A phenylalanine on a loop of the target, a cupin from Bacteroidota, sits between the two chains of an antibody Fv. Proline, valine and leucine precede it in a hydrophobic run, with charged residues nearby.

The target sequence: MEAKTVGIEQIKVQDDGTFPNSRFPALLYKDVLDIPVLFKAAHVKNQFEKNGWSNSWDAGIFEYHHYHSVTHEVLGVYKGQTTLQLGGPNGQKVFIEKADVLVIPAGVAHKNLGDESGVSVVGAYFGGRDYDMNYGRPGERPATDENIKKVPVPANDPVYGRDKGLFKIWK

The starting Fv: VH: EVQLVESGGGLVQPGGSLRLSCAASGFPISDSDMTWVRQAPGKGLEWVSYIFRKSGTKYYADSVKGRFTISRDNSKNTLYLQMNSLRAEDTAVYYCARLSLDDDDDDFVVWGQGTLVTVSS VL: DIQMTQSPSSLSASVGDRVTITCQASQDIFDFLNWYQQKPGKAPKLLIYDASDLQTGVPSRFSGSGSGTDFTFTISSLQPEDIATYYCQQDYDDVGTFGQGTKVEIK

Computed backbone of the complex, before any changes:
């Protein structure tokens, strides 16, 4: 029997003039993490690190629009739930909860529409890359656009590793 | 009724091996996270090993890594701790425990009675 | 490795007293801290998880607070059945370090 069927939801958000967003969709994996009773954050970090997503952190999610131009980001939810707005003020709303994973391509703006402390996540970056912070301010572009173009497609999917998920979608 | 009963403790020489058993009743062992915690005589608690309910992912304390193996047999509803290359500092009462934590429901930990392992010449 | 230091190692108090136990981590562990009660000759019992969340069925006289490196466990009005050794445990990493314990006795 297959493990629990995993639908990878693709969330496309277009450049809105302020936020560049990405030609790649954000990827939502519903209920794909096995969250233990103890060691919740450490387990999620270990899961992502096995697949080459590191330089990790654990916290809530910022309540303002922001994007990273130099790296892709993965979020793994180990506690709570929230709705995110992806792609800027006119973007798409996405509900995430415990055991969900969200892969955010470089350039895609994201904002927590709930309380920052209402959700607990591990965040990680492909290849352990550093990140920048961009807020949709004048002067960020076109430099951030050039950065986004240069971020490679990751060698491993943060959940499924080498041959599943991300590679079939991010061409 | 949820119960855990440990067995397999005893006296063993340094370098020896023991296998501890934790027989579970009242729930399928595969539905809960399971752990081993030990307590040396007159000392505090020390976490030993953890097995995740569905995936069977295993974690070990550094002090036992490479020497101890946690496992379960779902058909016998039993958790095991295989202890190899035993040392005097492994002398302790070993408890198994079921960890059940639900975001909106009762959280509770069910412990066994413990089984004593004594490692001495 | 994350080290956990409890204070005091033991205390005596009268029924009805407020009892406070502290636990200090060697690095930031955010709110990844649990408190256990162990009565003599018995297995431990989880009282508090995530620093301040009371396990269901645990009396409201027990509470926890703190974050980062400094944590406090409080019994607001000590009862005779609270004679036990109390342990903190961090679960921020995959090592799960316990403090050395605090023995609570009635005068």
């Amino acid at each position: 029997m297959e493990a629990k069927t995993v639908g990878i939801e693709q969330i496309k958000v277009q450049d809105d003039g302020t936020f560049p967003n990405s030609r790649f969709p954000a990827l939502l994996y519903k209920d794909v993490l096995d969250i233990p009773v103890l060691f919740k954050a450490a387990h999620v970090k270990n899961q992502f690190e096995k697949n080459g997503w590191s330089n990790s952190w654990d916290a809530g999610i910022f309540e303002y629009h922001h994007y990273h131009s130099v790296t892709h980001e993965v979020l793994g939810v180990y506690k709570g739930q929230t709705t995110l707005q992806l792609g800027g003020p006119n973007g798409q709303k996405v509900f995430i909860e415990k055991a969900d994973v969200l892969v955010i391509p470089a350039g895609v703006a994201h904002k927590n529409l709930g309380d920052e402390s209402g959700v607990s996540v591990v965040g990680a970056y492909f290849g352990g890359r550093d990140y920048d912070m961009n807020y949709g301010r004048p002067g960020e572009r076109p430099a951030t656009d050039e950065n986004i173009k240069k971020v490679p497609v990751p060698a491993n999917d943060p959940v499924y590793g080498r041959d599943k998920g991300l590679f079939k979608i991010w061409k | 009724e949820v119960q855990l009963v440990e067995s397999g403790g005893g006296l063993v020489q340094p370098g020896g091996s023991l296998r501890l058993s934790c027989a579970a009743s009242g729930f399928p062992i595969s539905d809960s996270d399971m752990t081993w915690v030990r307590q040396a005589p007159g000392k505090g608690l020390e976490w030993v090993s953890y097995i995740f309910r569905k995936s069977g992912t295993k974690y070990y304390a550094d002090s036992v890594k490479g020497r101890f193996t946690i496992s379960r047999d779902n058909s016998k509803n039993t958790l095991y701790l295989q202890m190899n290359s035993l040392r005097a500092e492994d002398t302790a009462v070993y408890y198994c425990a079921r960890l059940s934590l639900d975001d909106d429901d009762d959280d509770f930990v069910v412990w066994g009675q413990g089984t004593l392992v004594t490692v001495s010449s | 490795d994350i080290q956990m230091t409890q204070s005091p190692s033991s205390l005596s108090a009268s029924v009805g007293d407020r009892v406070t136990i502290t636990c200090q981590a060697s690095q930031d562990i955010f709110d990844f801290l649990n408190w256990y009660q162990q009565k003599p000759g018995k297995a431990p019992k989880l009282l508090i998880y995530d620093a301040s969340d009371l396990q269901t069925g645990v009396p409201s006289r027990f509470s926890g607070s703190g974050s980062g490196t400094d944590f406090t466990f409080t019994i607001s009005s000590l009862q005779p059945e609270d004679i036990a050794t109390y342990y903190c445990q961090q679960d921020y990493d995959d090592v799960g370090t316990f403090g050395q314990g605090t023995k609570v006795e009635i005068k």

All structures and outcomes here are computed, and none has been confirmed by experiment. Numbering runs sequentially along each chain, rather than by an antibody scheme.

At the start, heavy-chain W47, Y50, L99 and L101 and light-chain D91 surround the target's P36 to F39 stretch. Light-chain F32 rests against target A41 and Y78, while light-chain D50 and D53 pair with target K79. Each step alters the template, meaning the best design so far.

What does light-chain D50N do? The prediction hardly changes, and the template stays. The neutral amide gives up the salt bridge to target K79 and only grazes that lysine. Light-chain D53 also pairs with K79 in the template, which may cushion the loss.

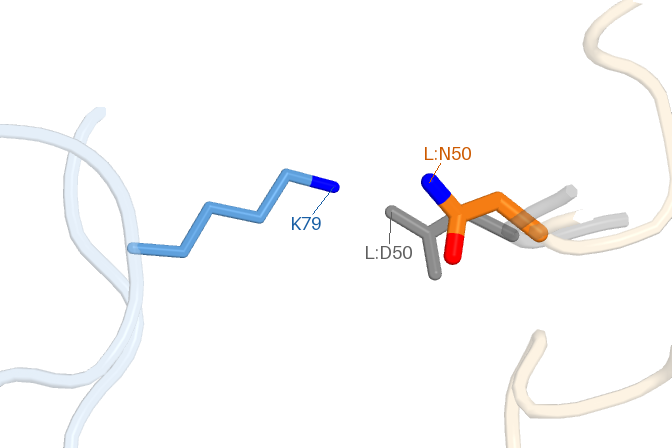
Light-chain D50N beside target K79, with the old side chain gray, the new one orange and the target blue. These views use one predicted model apiece and draw its polar contacts as dashes; the text counts only contacts that most of the models share.

How does light-chain F30R fare? The modelled interaction gets stronger, and this design becomes the template. Phenylalanine scarcely reached target D58. Arginine forms a salt bridge with it, lies against D58 and A59, and hydrogen-bonds to target Y78. Its length and positive charge appear to suit this acidic spot.

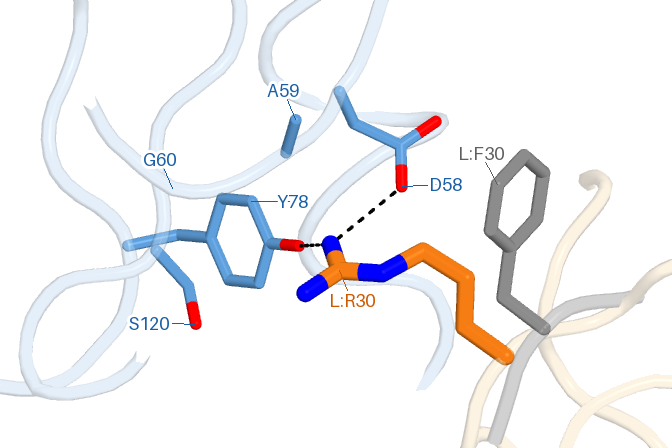
Light-chain F30R with target D58, A59, G60, Y78 and S120.

What happens when heavy-chain Y50R and Y59F come together? The pair is predicted to be tolerated, with no gain, and is not kept. Heavy-chain R50 still meets target F39 but loses tyrosine's packing and backbone hydrogen bond with L38. Heavy-chain F59, lacking a hydroxyl, leans on target N46 instead of bonding to it. New contacts elsewhere may compensate, including a salt bridge from heavy-chain K54 to target D34.

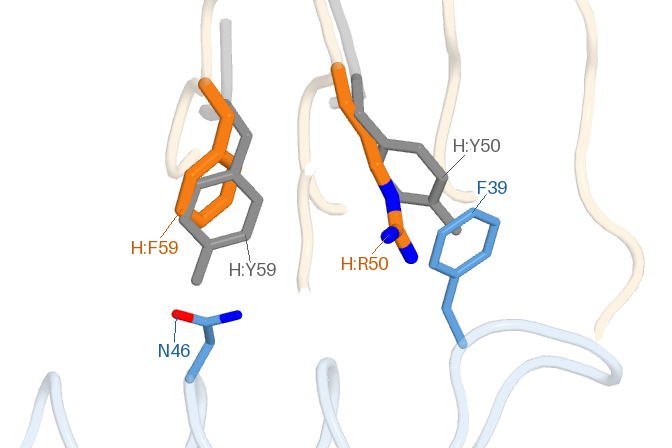
Heavy-chain Y50R and Y59F near target F39 and N46, with the old binder overlaid on the new pose.

What follows from light-chain D31N with F32K? The design comes out far behind in the prediction and is dropped. Position 31 loses only a faint contact with target K79. Lysine at 32 gains a salt bridge to target D58 and a hydrogen bond to Y78, but the contact with A41 disappears. Losing the ring may outweigh the new bonds, though neither substitution is tested alone.

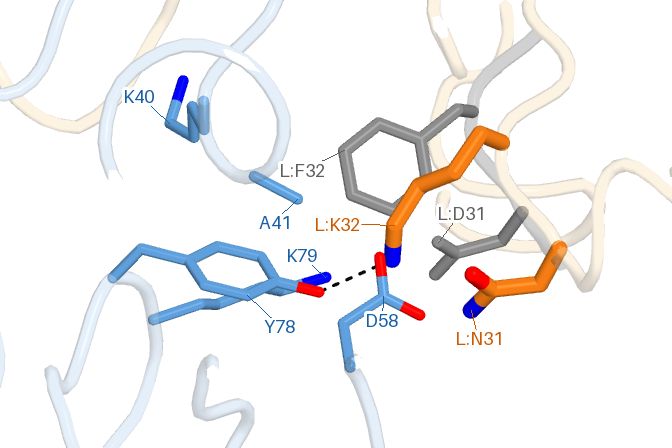
Light-chain D31N and F32K with target K40, A41, D58, Y78 and K79.

How does a larger ring, heavy-chain F52W, perform? The modelled interaction gets weaker, so phenylalanine stays. Tryptophan keeps contact with target H43 and exchanges P36 for F39. Meanwhile, light-chain R30 loses its packing against target D58 and gains a hydrogen bond to S120, suggesting that the bulk shifts how the Fv sits.

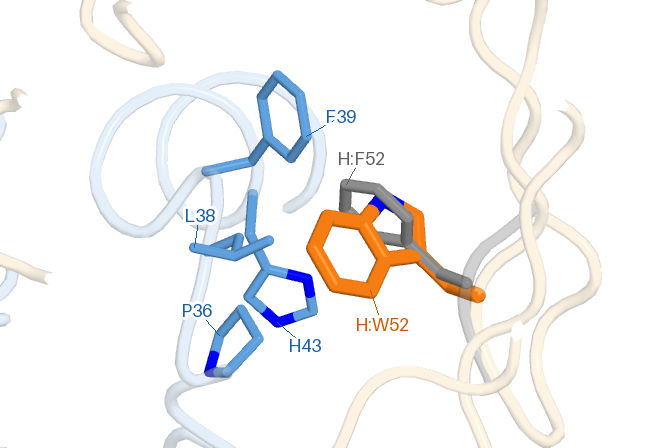
Heavy-chain F52W with target P36, L38, F39 and H43, the old binder superimposed on the new pose.

What is the effect of light-chain D31Y? It is predicted to be damaging and is set aside. Where aspartate only brushed target K79, tyrosine lies against K79 and S120 and hydrogen-bonds to the serine. However, packing is lost between light-chain R30 and target D58, and between light-chain D91 and target L38. The added contacts may come at the expense of more useful ones.

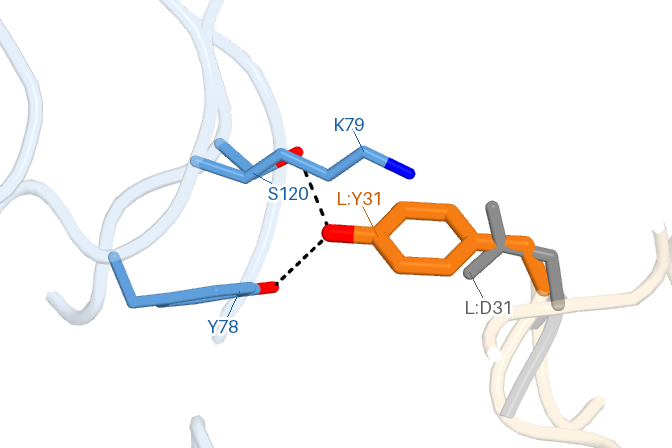
Light-chain D31Y beside target Y78, K79 and S120.

What do light-chain R30E and D91L do together? The modelled interaction gets much weaker, and neither is retained. Glutamate hydrogen-bonds to target S120 but abandons arginine's contacts with D58, A59 and Y78, plausibly because D58 repels it. Leucine at 91 still touches target L38, but loses the packing and backbone hydrogen bond with F39. Either substitution, or both, could account for the drop.

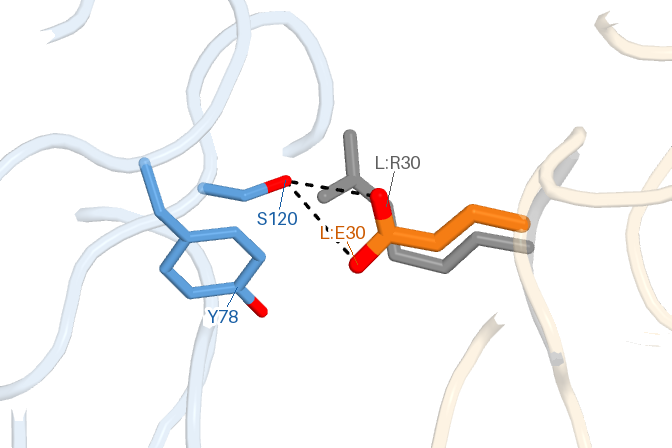
Light-chain R30E near target Y78 and S120, with the old binder overlaid on the new pose.

How does heavy-chain Y59H compare with the template? It comes out behind in the prediction and is discarded. Tyrosine's hydrogen bond to target N46 dwindles to a glancing contact, and light-chain D91 slips off target L38. Histidine's shorter reach may matter more than the bond itself, since phenylalanine, which still rested against N46, was part of a tolerated pair.

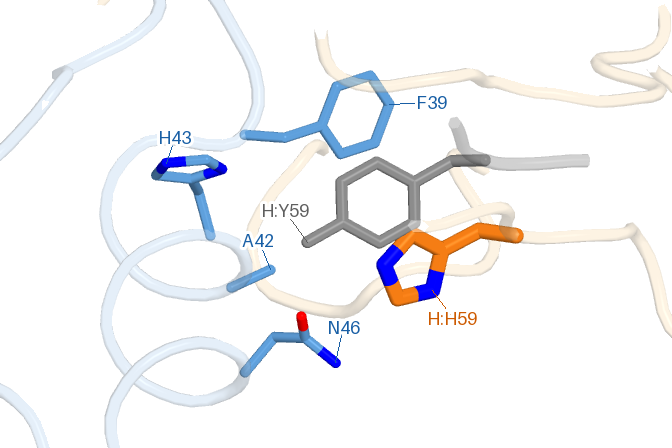
Heavy-chain Y59H with target F39, A42, H43 and N46.

What comes of light-chain F32H? The substitution is predicted to be advantageous and joins light-chain R30 in the template. Histidine gives up target A41 but stays against Y78 and adds hydrogen bonds to D58 and Y78. Heavy-chain K54 also picks up contact with target D34. Since the lysine variant also lost A41 and made polar bonds, histidine's advantage may lie in offering those bonds from a flat ring.

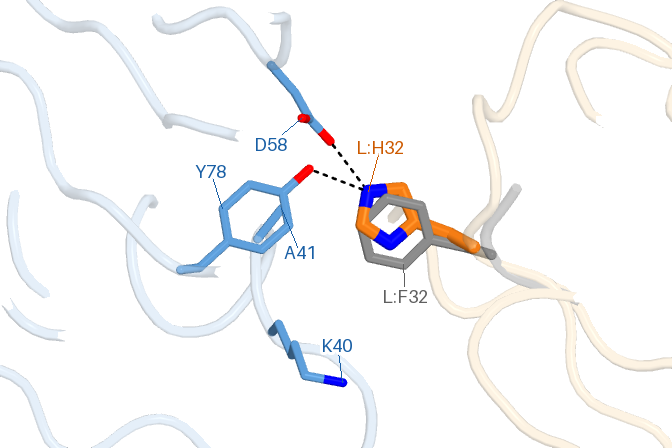
Light-chain F32H among target K40, A41, D58 and Y78.

Does heavy-chain L101R change anything? The prediction stays about level, so leucine remains. A nonpolar contact with target P36 gives way to a salt bridge with D34. This looks like an even trade, perhaps because charged groups must shed water to pair.

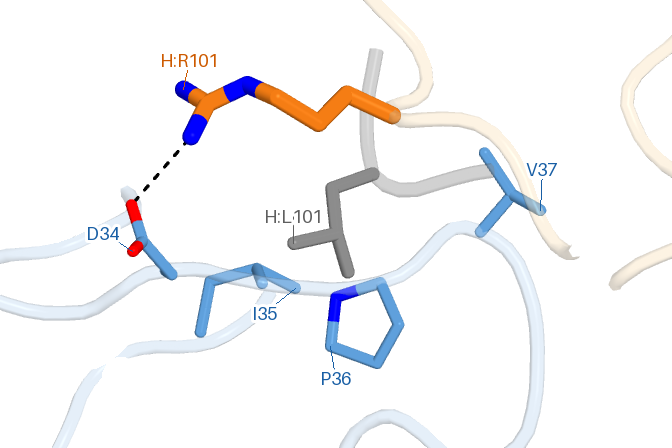
Heavy-chain L101R alongside target D34, I35, P36 and V37.

What does removing a charge through heavy-chain D33N do? It is predicted to be tolerated, without benefit, and the template stands. Both side chains make only marginal contact around target P36. Elsewhere, heavy-chain Y59 loses its hydrogen bond to target N46 while light-chain D94 gains one, among other shifts that seem to cancel.

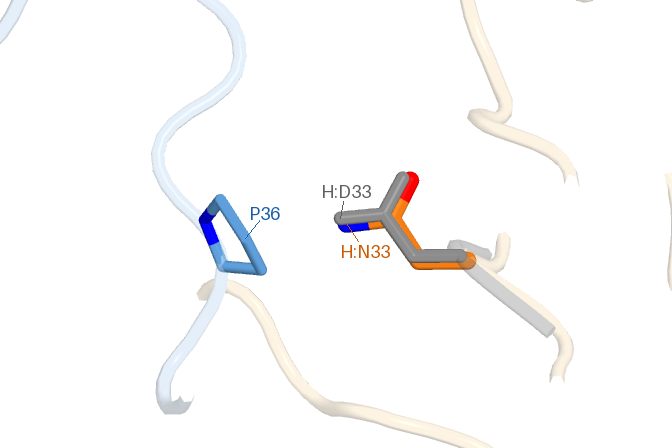
Heavy-chain D33N beside target P36, the old binder superimposed on the new pose.

Where does light-chain H32N land? It falls far behind in the prediction, and histidine stays. Asparagine preserves the hydrogen bond to target D58 but neither bonds to Y78 nor rests against it. Heavy-chain K54 and Y59 also lose interactions with target D34 and N46, respectively. The result supports the inference that a ring against Y78 matters here.

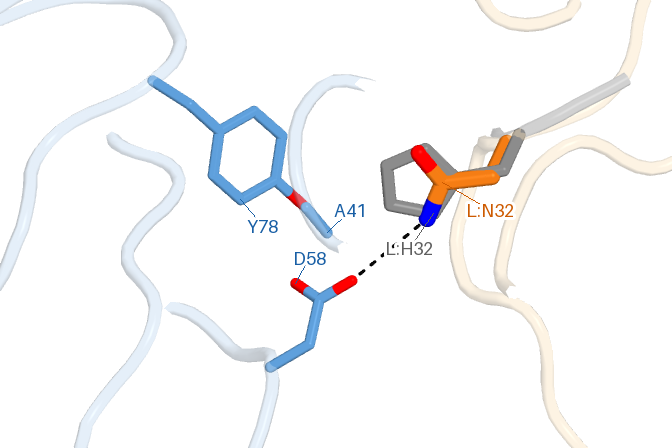
Light-chain H32N with target A41, D58 and Y78.

What about light-chain Y92H? The modelled interaction is essentially unchanged, and the substitution is not carried forward. Although this tyrosine hydrogen-bonded to target K45 and D58 in the starting model, it now only skims A42 and D58, as does histidine. There seems to be little to lose.

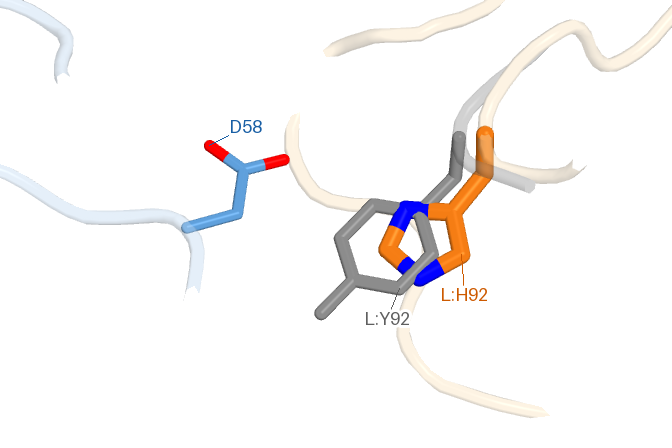
Light-chain Y92H near target D58.

How do light-chain D93Y and G96Y fare as a pair? They are predicted to be severely damaging and are rejected. Position 93 goes from slight contact with target F39 and A42 to nothing lasting, while tyrosine at 96 presses against F39. Heavy-chain Y59 loses its hold on target N46. A large ring replacing glycine may crowd the space around F39, but the two effects cannot be separated.

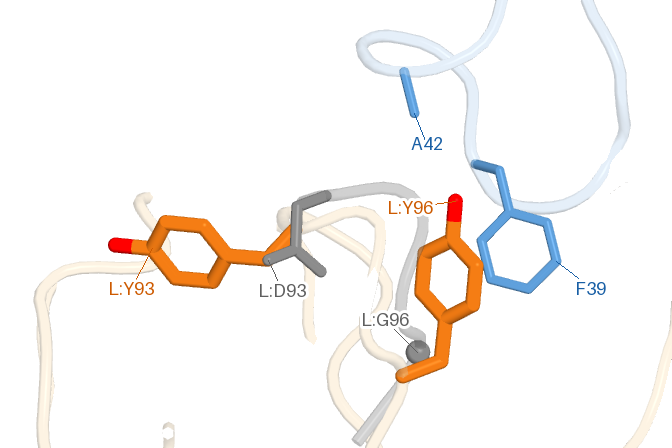
Light-chain D93Y and G96Y with target F39 and A42.

What results from heavy-chain F52T with light-chain D94L? The pair comes out ahead in the prediction and enters the template. Threonine trades phenylalanine's contacts with target H43 and N46 for a hydrogen bond to D34. Leucine settles against target F39 and A42, which aspartate hardly reached, and heavy-chain Y50 gains packing with target L38. Both new side chains seem well matched to their neighbours, so neither can take sole credit.

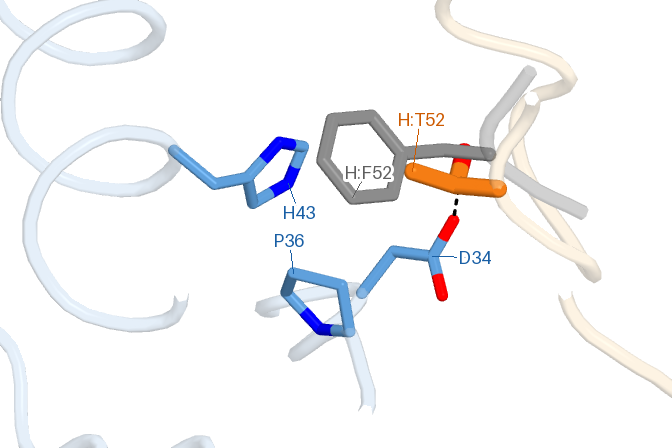
Heavy-chain F52T near target D34, P36 and H43, with the old binder overlaid on the new pose.

The best design overall carries light-chain F30R, F32H and D94L with heavy-chain F52T. It comes out far ahead of the start in the prediction, with a confidently modelled interface.

Its sequence: VH: EVQLVESGGGLVQPGGSLRLSCAASGFPISDSDMTWVRQAPGKGLEWVSYITRKSGTKYYADSVKGRFTISRDNSKNTLYLQMNSLRAEDTAVYYCARLSLDDDDDDFVVWGQGTLVTVSS VL: DIQMTQSPSSLSASVGDRVTITCQASQDIRDHLNWYQQKPGKAPKLLIYDASDLQTGVPSRFSGSGSGTDFTFTISSLQPEDIATYYCQQDYDLVGTFGQGTKVEIK

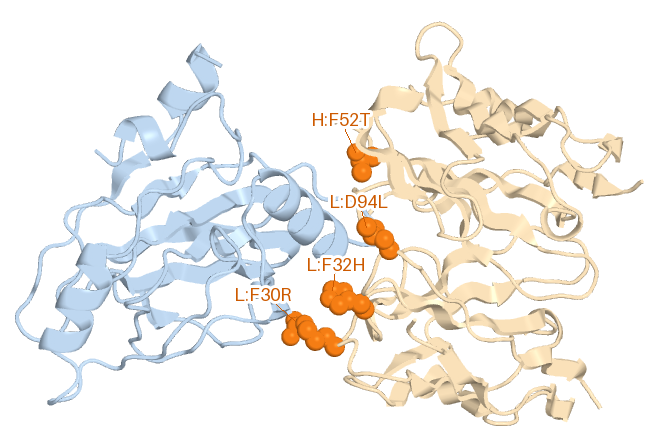
The final complex, with the target pale blue, the binder pale orange and the side chains that differ from the start as orange spheres.

Against this target, the predictions favor a largely hydrophobic cradle for the P36 to F39 loop, built from heavy-chain W47, Y50 and L99 and light-chain L94. Heavy-chain Y50 and light-chain D91 add hydrogen bonds to the loop's backbone. The clearest single gains lie at target D58 and Y78, where the predictions prefer a long, positive side chain at light-chain 30 and a hydrogen-bonding ring at light-chain 32. They also favor a ring at heavy-chain 59 that reaches target N46 and, at least alongside light-chain L94, a small polar residue at heavy-chain 52 facing target D34.

The predictions argue against removing the ring at light-chain 32, shortening heavy-chain 59 to histidine, or adding bulk at heavy-chain 52 or light-chain 31. They also disfavor the light-chain pairs R30E with D91L and D93Y with G96Y. A new contact appears most useful when it leaves the surrounding interactions in place.